# Single-residue changes in a nanobody designed against KmtR

Target sequence, the HTH-type transcriptional regulator KmtR from Thiomonas sp.: MVAEETIELLRAMANRRRLILLSLLLDGEHNVSALQALSGHTQACVSQHLAVMRKARLVAAQRRGHSVVYRLQPQVAGAVRELLGACLAPT

Starting nanobody (VHH) sequence: QVQLQESGGGLVQPGGSLRLSCAASGFTGGSPPMRWYRQAPGEEREFVAFITSSLGITNYADSVKGRFTISRDNGKNTLYLQMNSLKPEDTAVYFCVAVDRRQRVSWGQGTQVTVSS

The predicted pose of the binder on its target:
Amino acid sequence: MVAEETIELLRAMANRRRLILLSLLLDGEHNVSALQALSGHTQACVSQHLAVMRKARLVAAQRRGHSVVYRLQPQVAGAVRELLGACLAPT
Amino acid sequence: QVQLQESGGGLVQPGGSLRLSCAASGFTGGSPPMRWYRQAPGEEREFVAFITSSLGITNYADSVKGRFTISRDNGKNTLYLQMNSLKPEDTAVYFCVAVDRRQRVSWGQGTQVTVSS
Repeated sequence: MVAEETIELLRAMANRRRLILLSLLLDGEHNVSALQALSGHTQACVSQHLAVMRKARLVAAQRRGHSVVYRLQPQVAGAVRELLGACLAPT
Repeated sequence: QVQLQESGGGLVQPGGSLRLSCAASGFTGGSPPMRWYRQAPGEEREFVAFITSSLGITNYADSVKGRFTISRDNGKNTLYLQMNSLKPEDTAVYFCVAVDRRQRVSWGQGTQVTVSS
């Protein structure tokens, strides 16, 4: 039984807005306000997509002082980088 | 805090081209992620384009795809926007935005682009 977890991870990646957020998280950790400013999406939209990706274990939330930052889960970061590099890199 | 200076705006005829620049300074560490926004009179700010620092992944608003190209000079921390086939609808103040490692968002003062006969 190959991995319901793998299927859920791929489903969580299969969204234009989530791919944009993942590409931004390859540059480093960001809080919701930074992702909002960098993506151009509303705070509610960013938060909803981060929740989907966190449930799928693509991203993790971590407290940094008074704020929460998001980052790629280390076990998937390499695969995300390879996929986004192959699929979204400039043509 | 990061400081941003846009330049390259001006008056151009429909179908013309402009190249905008955004120079970033006052940050620590590597190049911050940066992007272009625009704001037409009486309208809200609109996303135009971004480029990621690590992989050079680009994204564009549908209204500018195929006409605008974002790029950056990694050595100079300068973001560029090449605007071709300009239309009157592209008339706006163009801003660059950067986010530093402490999650602080910085906006430039903007450069005016006017596309008119």

Residues are numbered sequentially along each chain, without an antibody numbering scheme. All structures and effects described here were computed, and none was confirmed by experiment.

The site comprised several KmtR helices and their adjoining loops. In the starting model, the binder's CDR2 lay against target I20, S23, L24, L84 and L88 and hydrogen-bonded to target D27. CDR1 and framework residue Y37 met the target stretch from A37 to G40, while CDR3 reached target E29, H30 and N31 and the helix that follows them. Each step made one change to the parent sequence, meaning the best design up to that point, and was compared with it.

## Step 1: T58S

Binder T58, in CDR2, had no stable contact with KmtR, and serine removed its methyl group. Modeling suggested that, upon T58S, the binder lost affinity for the target, so the parent sequence was kept. The variant could not be placed reliably, and the contacts do not explain the loss.

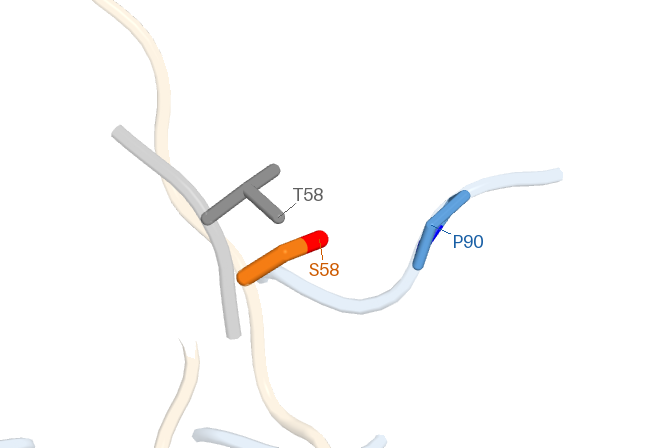
Close-up of T58S, with the old side chain in gray, the new one in orange and target P90 in blue. Only one of the repeated predictions is pictured each time, with dashes for its possible hydrogen bonds; the text goes by what most predictions agree on, which may be fewer bonds.

## Step 2: T52I

Binder T52, in CDR2, rested against target S23. Introducing isoleucine, which is larger and has no hydroxyl, was predicted to lower binding, and the change was dropped. No dependable arrangement of the complex emerged. The space beside target S23 may have been too tight for the added bulk.

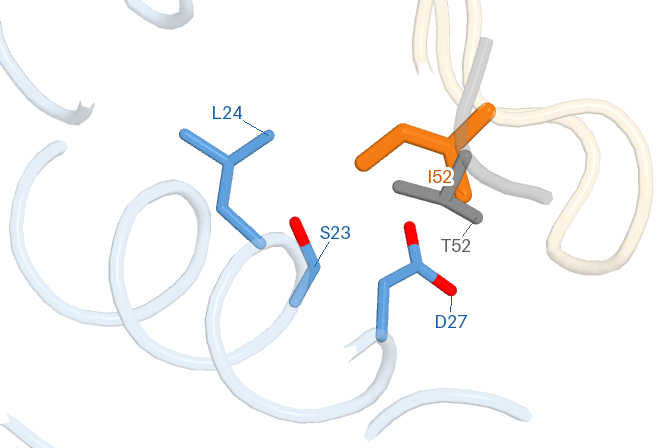
T52I with target residues S23, L24 and D27.

## Step 3: N59Q

Binder N59, in CDR2, touched target I20, and glutamine extended its amide by one methylene. For binding to KmtR, N59Q was computed to be unfavorable and was not retained. The binder's position became uncertain, so it can only be inferred that the shorter side chain fitted better against this helix.

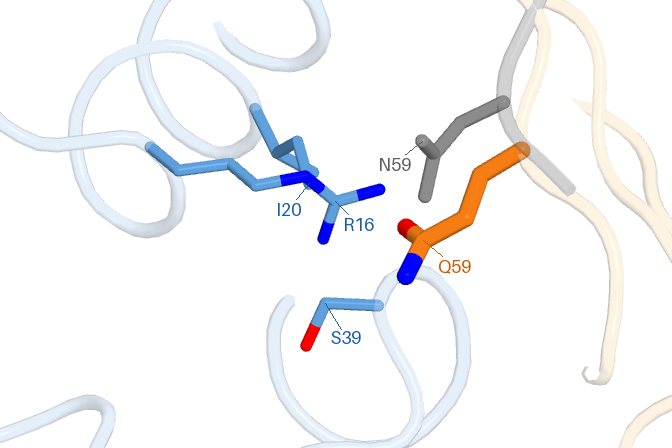
N59Q with target residues R16, I20 and S39.

## Step 4: R35Q

Binder R35, in CDR1, lay against target L38 and S39 and hydrogen-bonded to the L38 backbone. With R35Q, the binder ended up with far better predicted binding, and this variant became the parent sequence.

Q35 still touched target L38 but bonded to the backbone of target A37. Elsewhere, binder F50 gained a contact with target S39, and binder K65 no longer sat near the similarly charged target R16. A neutral amide can bond to exposed backbone without the cost of partly burying a charge, which probably suited this spot beside a leucine.

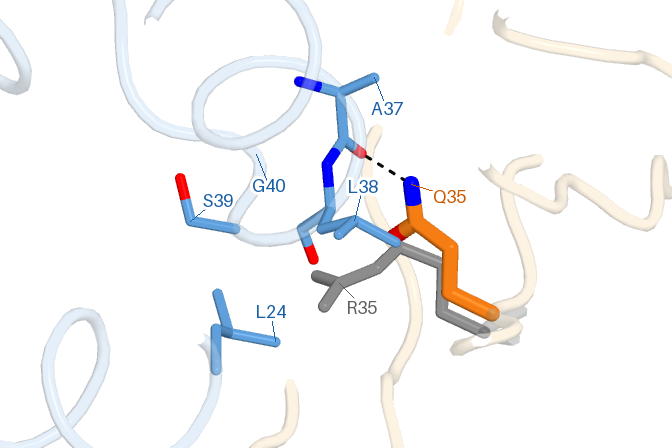
R35Q with target residues L24, A37, L38, S39 and G40.

## Step 5: Q103R

Binder Q103, in CDR3, hydrogen-bonded to the backbone of target E29 and N31 and to target H30, while touching target H30, N31 and V69. Modeling suggested that, upon Q103R, the binder lost much of its affinity, and the parent sequence stood. The variant had no well-defined binding mode. Glutamine's amide both donates and accepts hydrogen bonds, whereas the longer arginine side chain only donates, so it probably could not reproduce this network.

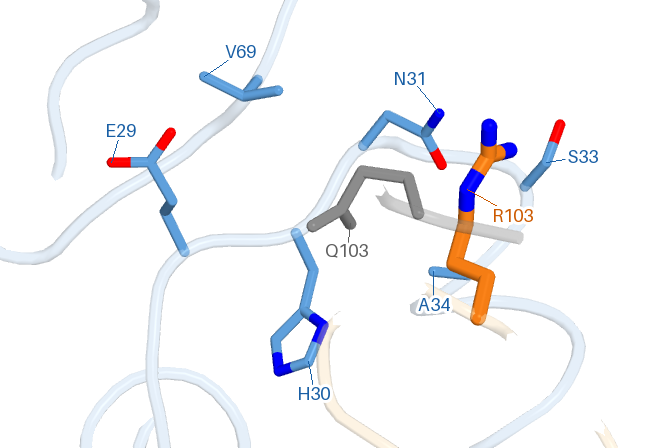
Q103R with target residues including E29, H30, N31 and V69.

## Step 6: F50S

Binder F50, in CDR2, covered target I20, L24 and S39. Introducing serine was expected to lower binding, so phenylalanine stayed. S50 formed a hydrogen bond to the backbone of target L38 but kept none of the ring's packing. Binder I57 also lost target A89, and binder K65 again approached target R16. One polar bond apparently did not repay the loss of cover over two hydrophobic side chains.

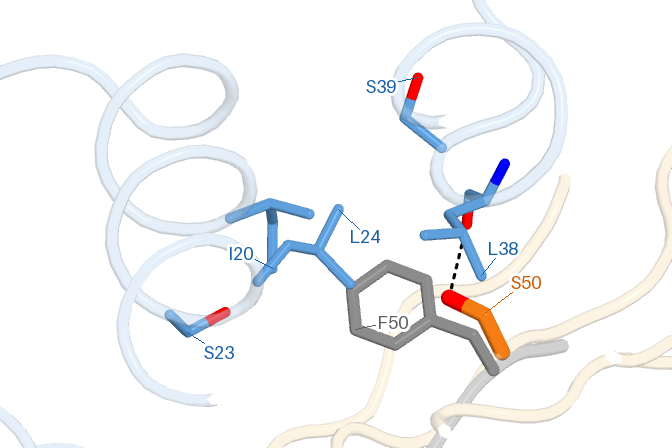
F50S with target residues I20, S23, L24, L38 and S39.

## Step 7: Q35D

Binder Q35 touched target L38 and bonded to the backbone of target A37. Its change to aspartate was computed to be strongly unfavorable for binding and was discarded. The model found no reliable placement for the variant. Aspartate is shorter, negatively charged and unable to donate a hydrogen bond to a backbone carbonyl, any of which could have mattered here.

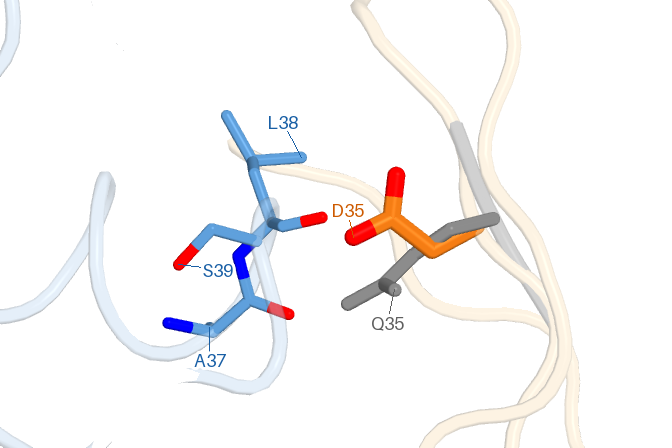
Q35D laid onto the earlier design's pose, with target residues A37, L38 and S39.

## Step 8: P33H

Binder P33, in CDR1, sat against target L38. As for P33H, the binder ended up binding worse in the prediction, and proline was kept.

H33 nevertheless touched target L24, D27 and L38 and hydrogen-bonded to target H30 and the L24 backbone, while binder V99 lost target A34. These contacts do not readily explain the result. Proline may have held the loop in a useful shape, or histidine may have crowded its neighbors.

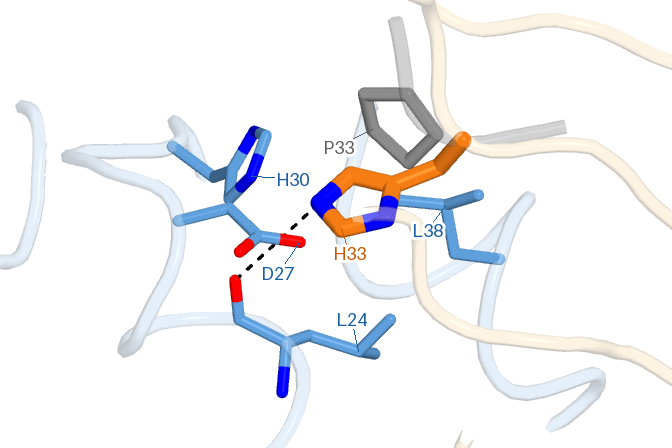
P33H with target residues L24, D27, H30 and L38.

## Step 9: L55N

Binder L55, in CDR2, leaned on target L84 and G85. Modeling suggested that, upon L55N, affinity fell sharply, and the parent sequence was unchanged. No trustworthy pose was obtained. Asparagine is close to leucine in shape but polar, which suggests that this patch of helix called for a nonpolar partner.

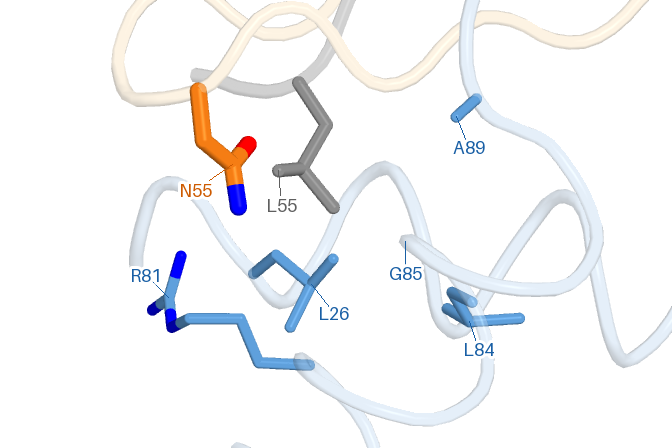
L55N with target residues L26, R81, L84, G85 and A89.

## Step 10: L55Y

The same binder leucine, in contact with target L84 and G85, was changed to tyrosine. Introducing L55Y was predicted to lower binding, and leucine again stayed. Y55 touched target R81 and G85, leaving target L84 to binder I57. The ring probably preserved some nonpolar contact, consistent with a smaller penalty than for asparagine, but fitted less well than leucine.

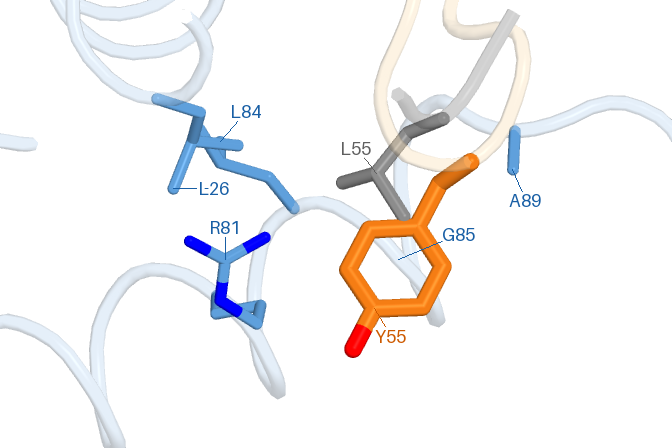
L55Y with target residues L26, R81, L84, G85 and A89.

## Step 11: S54G

Binder S54, in CDR2, hydrogen-bonded to target D27 through both its backbone and its hydroxyl. S54G had essentially no computed effect on binding and was not carried forward.

G54 kept the backbone bond. Binder I57 gained target L84 and binder F50 lost target S39, while target R16 formed a salt bridge with binder D62 but also came near binder K65. The hydroxyl seemed dispensable, although these shifts could have offset its loss.

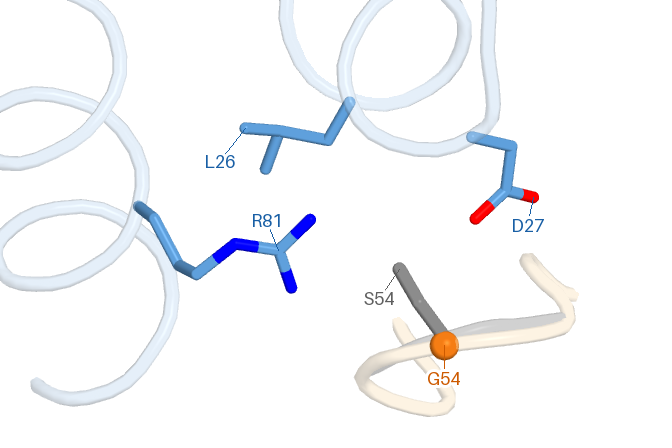
S54G with target residues L26, D27 and R81.

## Step 12: G56A

Binder G56, in CDR2, only grazed target P90. With G56A, the binder ended up with about the same predicted binding as before, and the parent sequence stood. A56 settled against target P90, while binder K65 moved close to target R16. There was apparently room for a methyl group, but little net benefit from it.

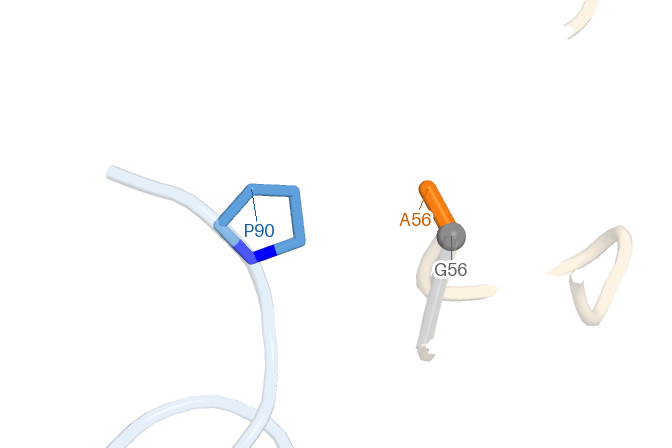
G56A with target residue P90.

## Step 13: S53N

Binder S53, in CDR2, held target D27 through both backbone and side-chain hydrogen bonds. Modeling suggested that, upon S53N, the binder gained affinity, and the parent sequence became R35Q/S53N.

N53 kept only the backbone bond, and binder L55 gained a contact with target L26. The direct contacts do not account for the improvement. Asparagine is often well suited to turns and may have helped the loop sit more favorably.

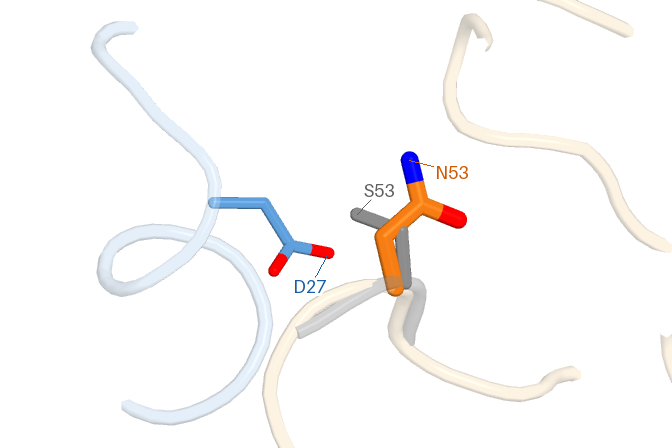
S53N with target residue D27.

## Step 14: Q35F

In the new parent sequence, binder Q35 touched target L38 without its earlier hydrogen bond. Introducing phenylalanine was predicted to lower binding greatly, so glutamine remained.

F35 contacted target A37 and L38, but binder Y37 lost a hydrogen bond to the backbone of target Q36, and binder L55 lost target G85. The rigid ring may have displaced the binder. Taken with arginine and aspartate, this pointed to a preference for a neutral, flexible side chain of moderate size.

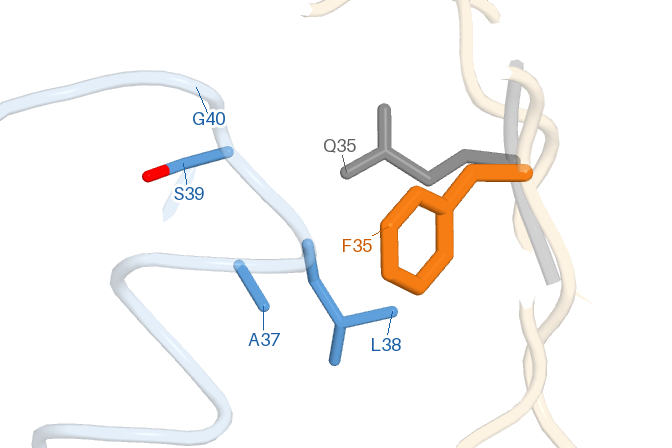
Q35F with target residues A37, L38, S39 and G40.

## Step 15: S54V

Binder S54 still made both of its hydrogen bonds to target D27. S54V was computed to have no appreciable effect on binding, and serine was retained. V54 preserved the backbone bond and rested its side chain against target D27. As with glycine, the result suggested that the main chain did most of the work at this position.

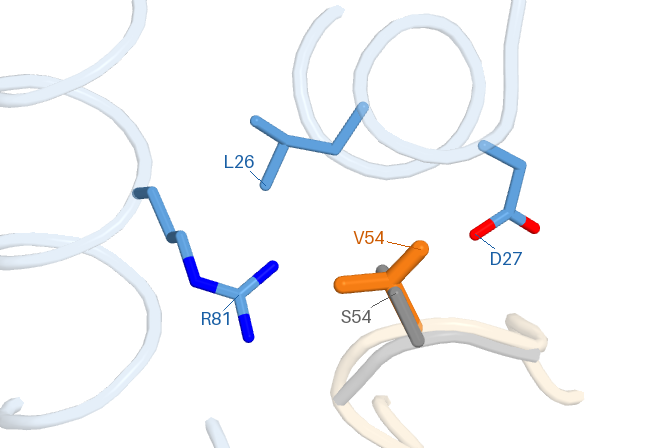
S54V with target residues L26, D27 and R81.

## Step 16: T52S

Binder T52 now touched both S23 and L24 of the target. As for T52S, the binder ended up binding far better in the model, and the parent sequence became R35Q/T52S/S53N.

S52 touched only target S23. Binder framework residue F47 gained target L38, and binder S54 gained a hydrogen bond to target R81. In exchange, binder Y37, L55 and I57 lost their respective contacts with target Q36, L26 and S23. Since the larger isoleucine had been unfavorable in the starting design, removing a methyl group plausibly relieved crowding and let the binder reseat.

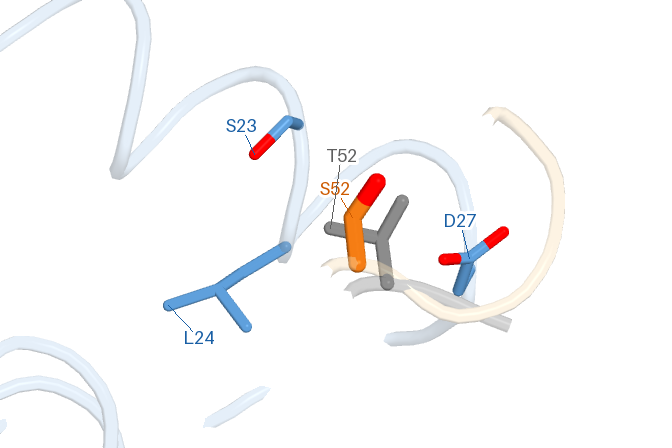
T52S with target residues S23, L24 and D27.

## Step 17: V97F

Binder V97, in CDR3, made only marginal contact with target A37. Modeling suggested that, upon V97F, the binder lost a great deal of affinity, and the change was rejected.

F97 pressed against target A37 and L38, and binder N53, L55 and I57 gained packing against target D27, L26 and S23, respectively. However, both contacts gained with T52S disappeared, as did the hydrogen bond from binder Q103 to target H30. The large ring probably pushed the binder out of its preferred seating.

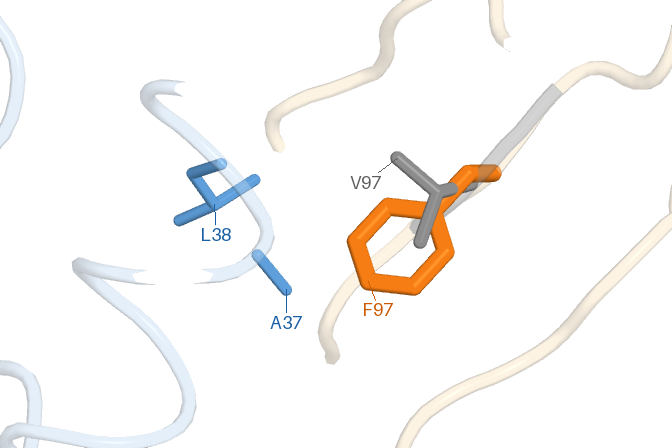
V97F with target residues A37 and L38.

## R35Q/T52S/S53N and the preferences of KmtR

The best design carried R35Q/T52S/S53N. Its interface was modeled with confidence, and its predicted binding was far better than that of the starting nanobody.

Final sequence: QVQLQESGGGLVQPGGSLRLSCAASGFTGGSPPMQWYRQAPGEEREFVAFISNSLGITNYADSVKGRFTISRDNGKNTLYLQMNSLKPEDTAVYFCVAVDRRQRVSWGQGTQVTVSS

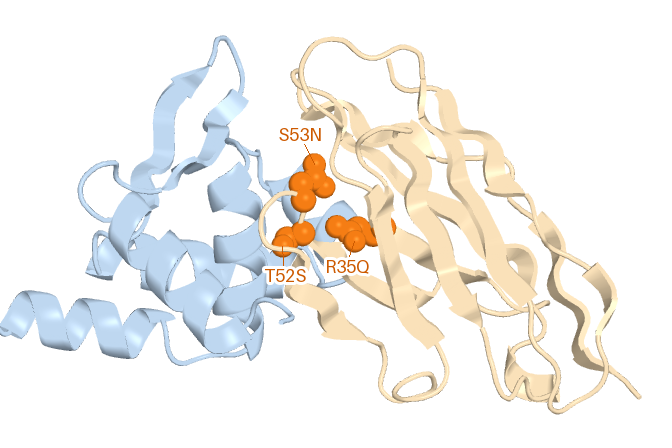
The whole final complex, with KmtR in pale blue, the binder in pale orange and the side chains changed by R35Q/T52S/S53N as orange spheres.

The predictions favor a binder that covers the target's exposed nonpolar side chains. Binder F50 supplies an aromatic ring over target I20 and L24, with N59 alongside, and binder L55 and I57 supply aliphatic contact around target L84, G85 and L88. Target L38 is surrounded by binder P33, Q35, F47 and V99, and glutamine was preferred at position 35 to the charged and aromatic alternatives tried.

Among polar contacts, the predictions favor glutamine at binder position 103 against the target loop from E29 to N31, and a CDR2 backbone that presents positions 53 and 54 to target D27. They favor a small serine at binder position 52 and asparagine at 53, whereas positions 54 and 56 tolerated the changes tried.

They argue against added bulk at binder positions 33, 52 and 97, small polar residues at 50 and 55, and even the conservative changes T58S and N59Q. On this target, larger side chains often added contacts while lowering predicted affinity, and both of the largest predicted gains came from making a side chain smaller.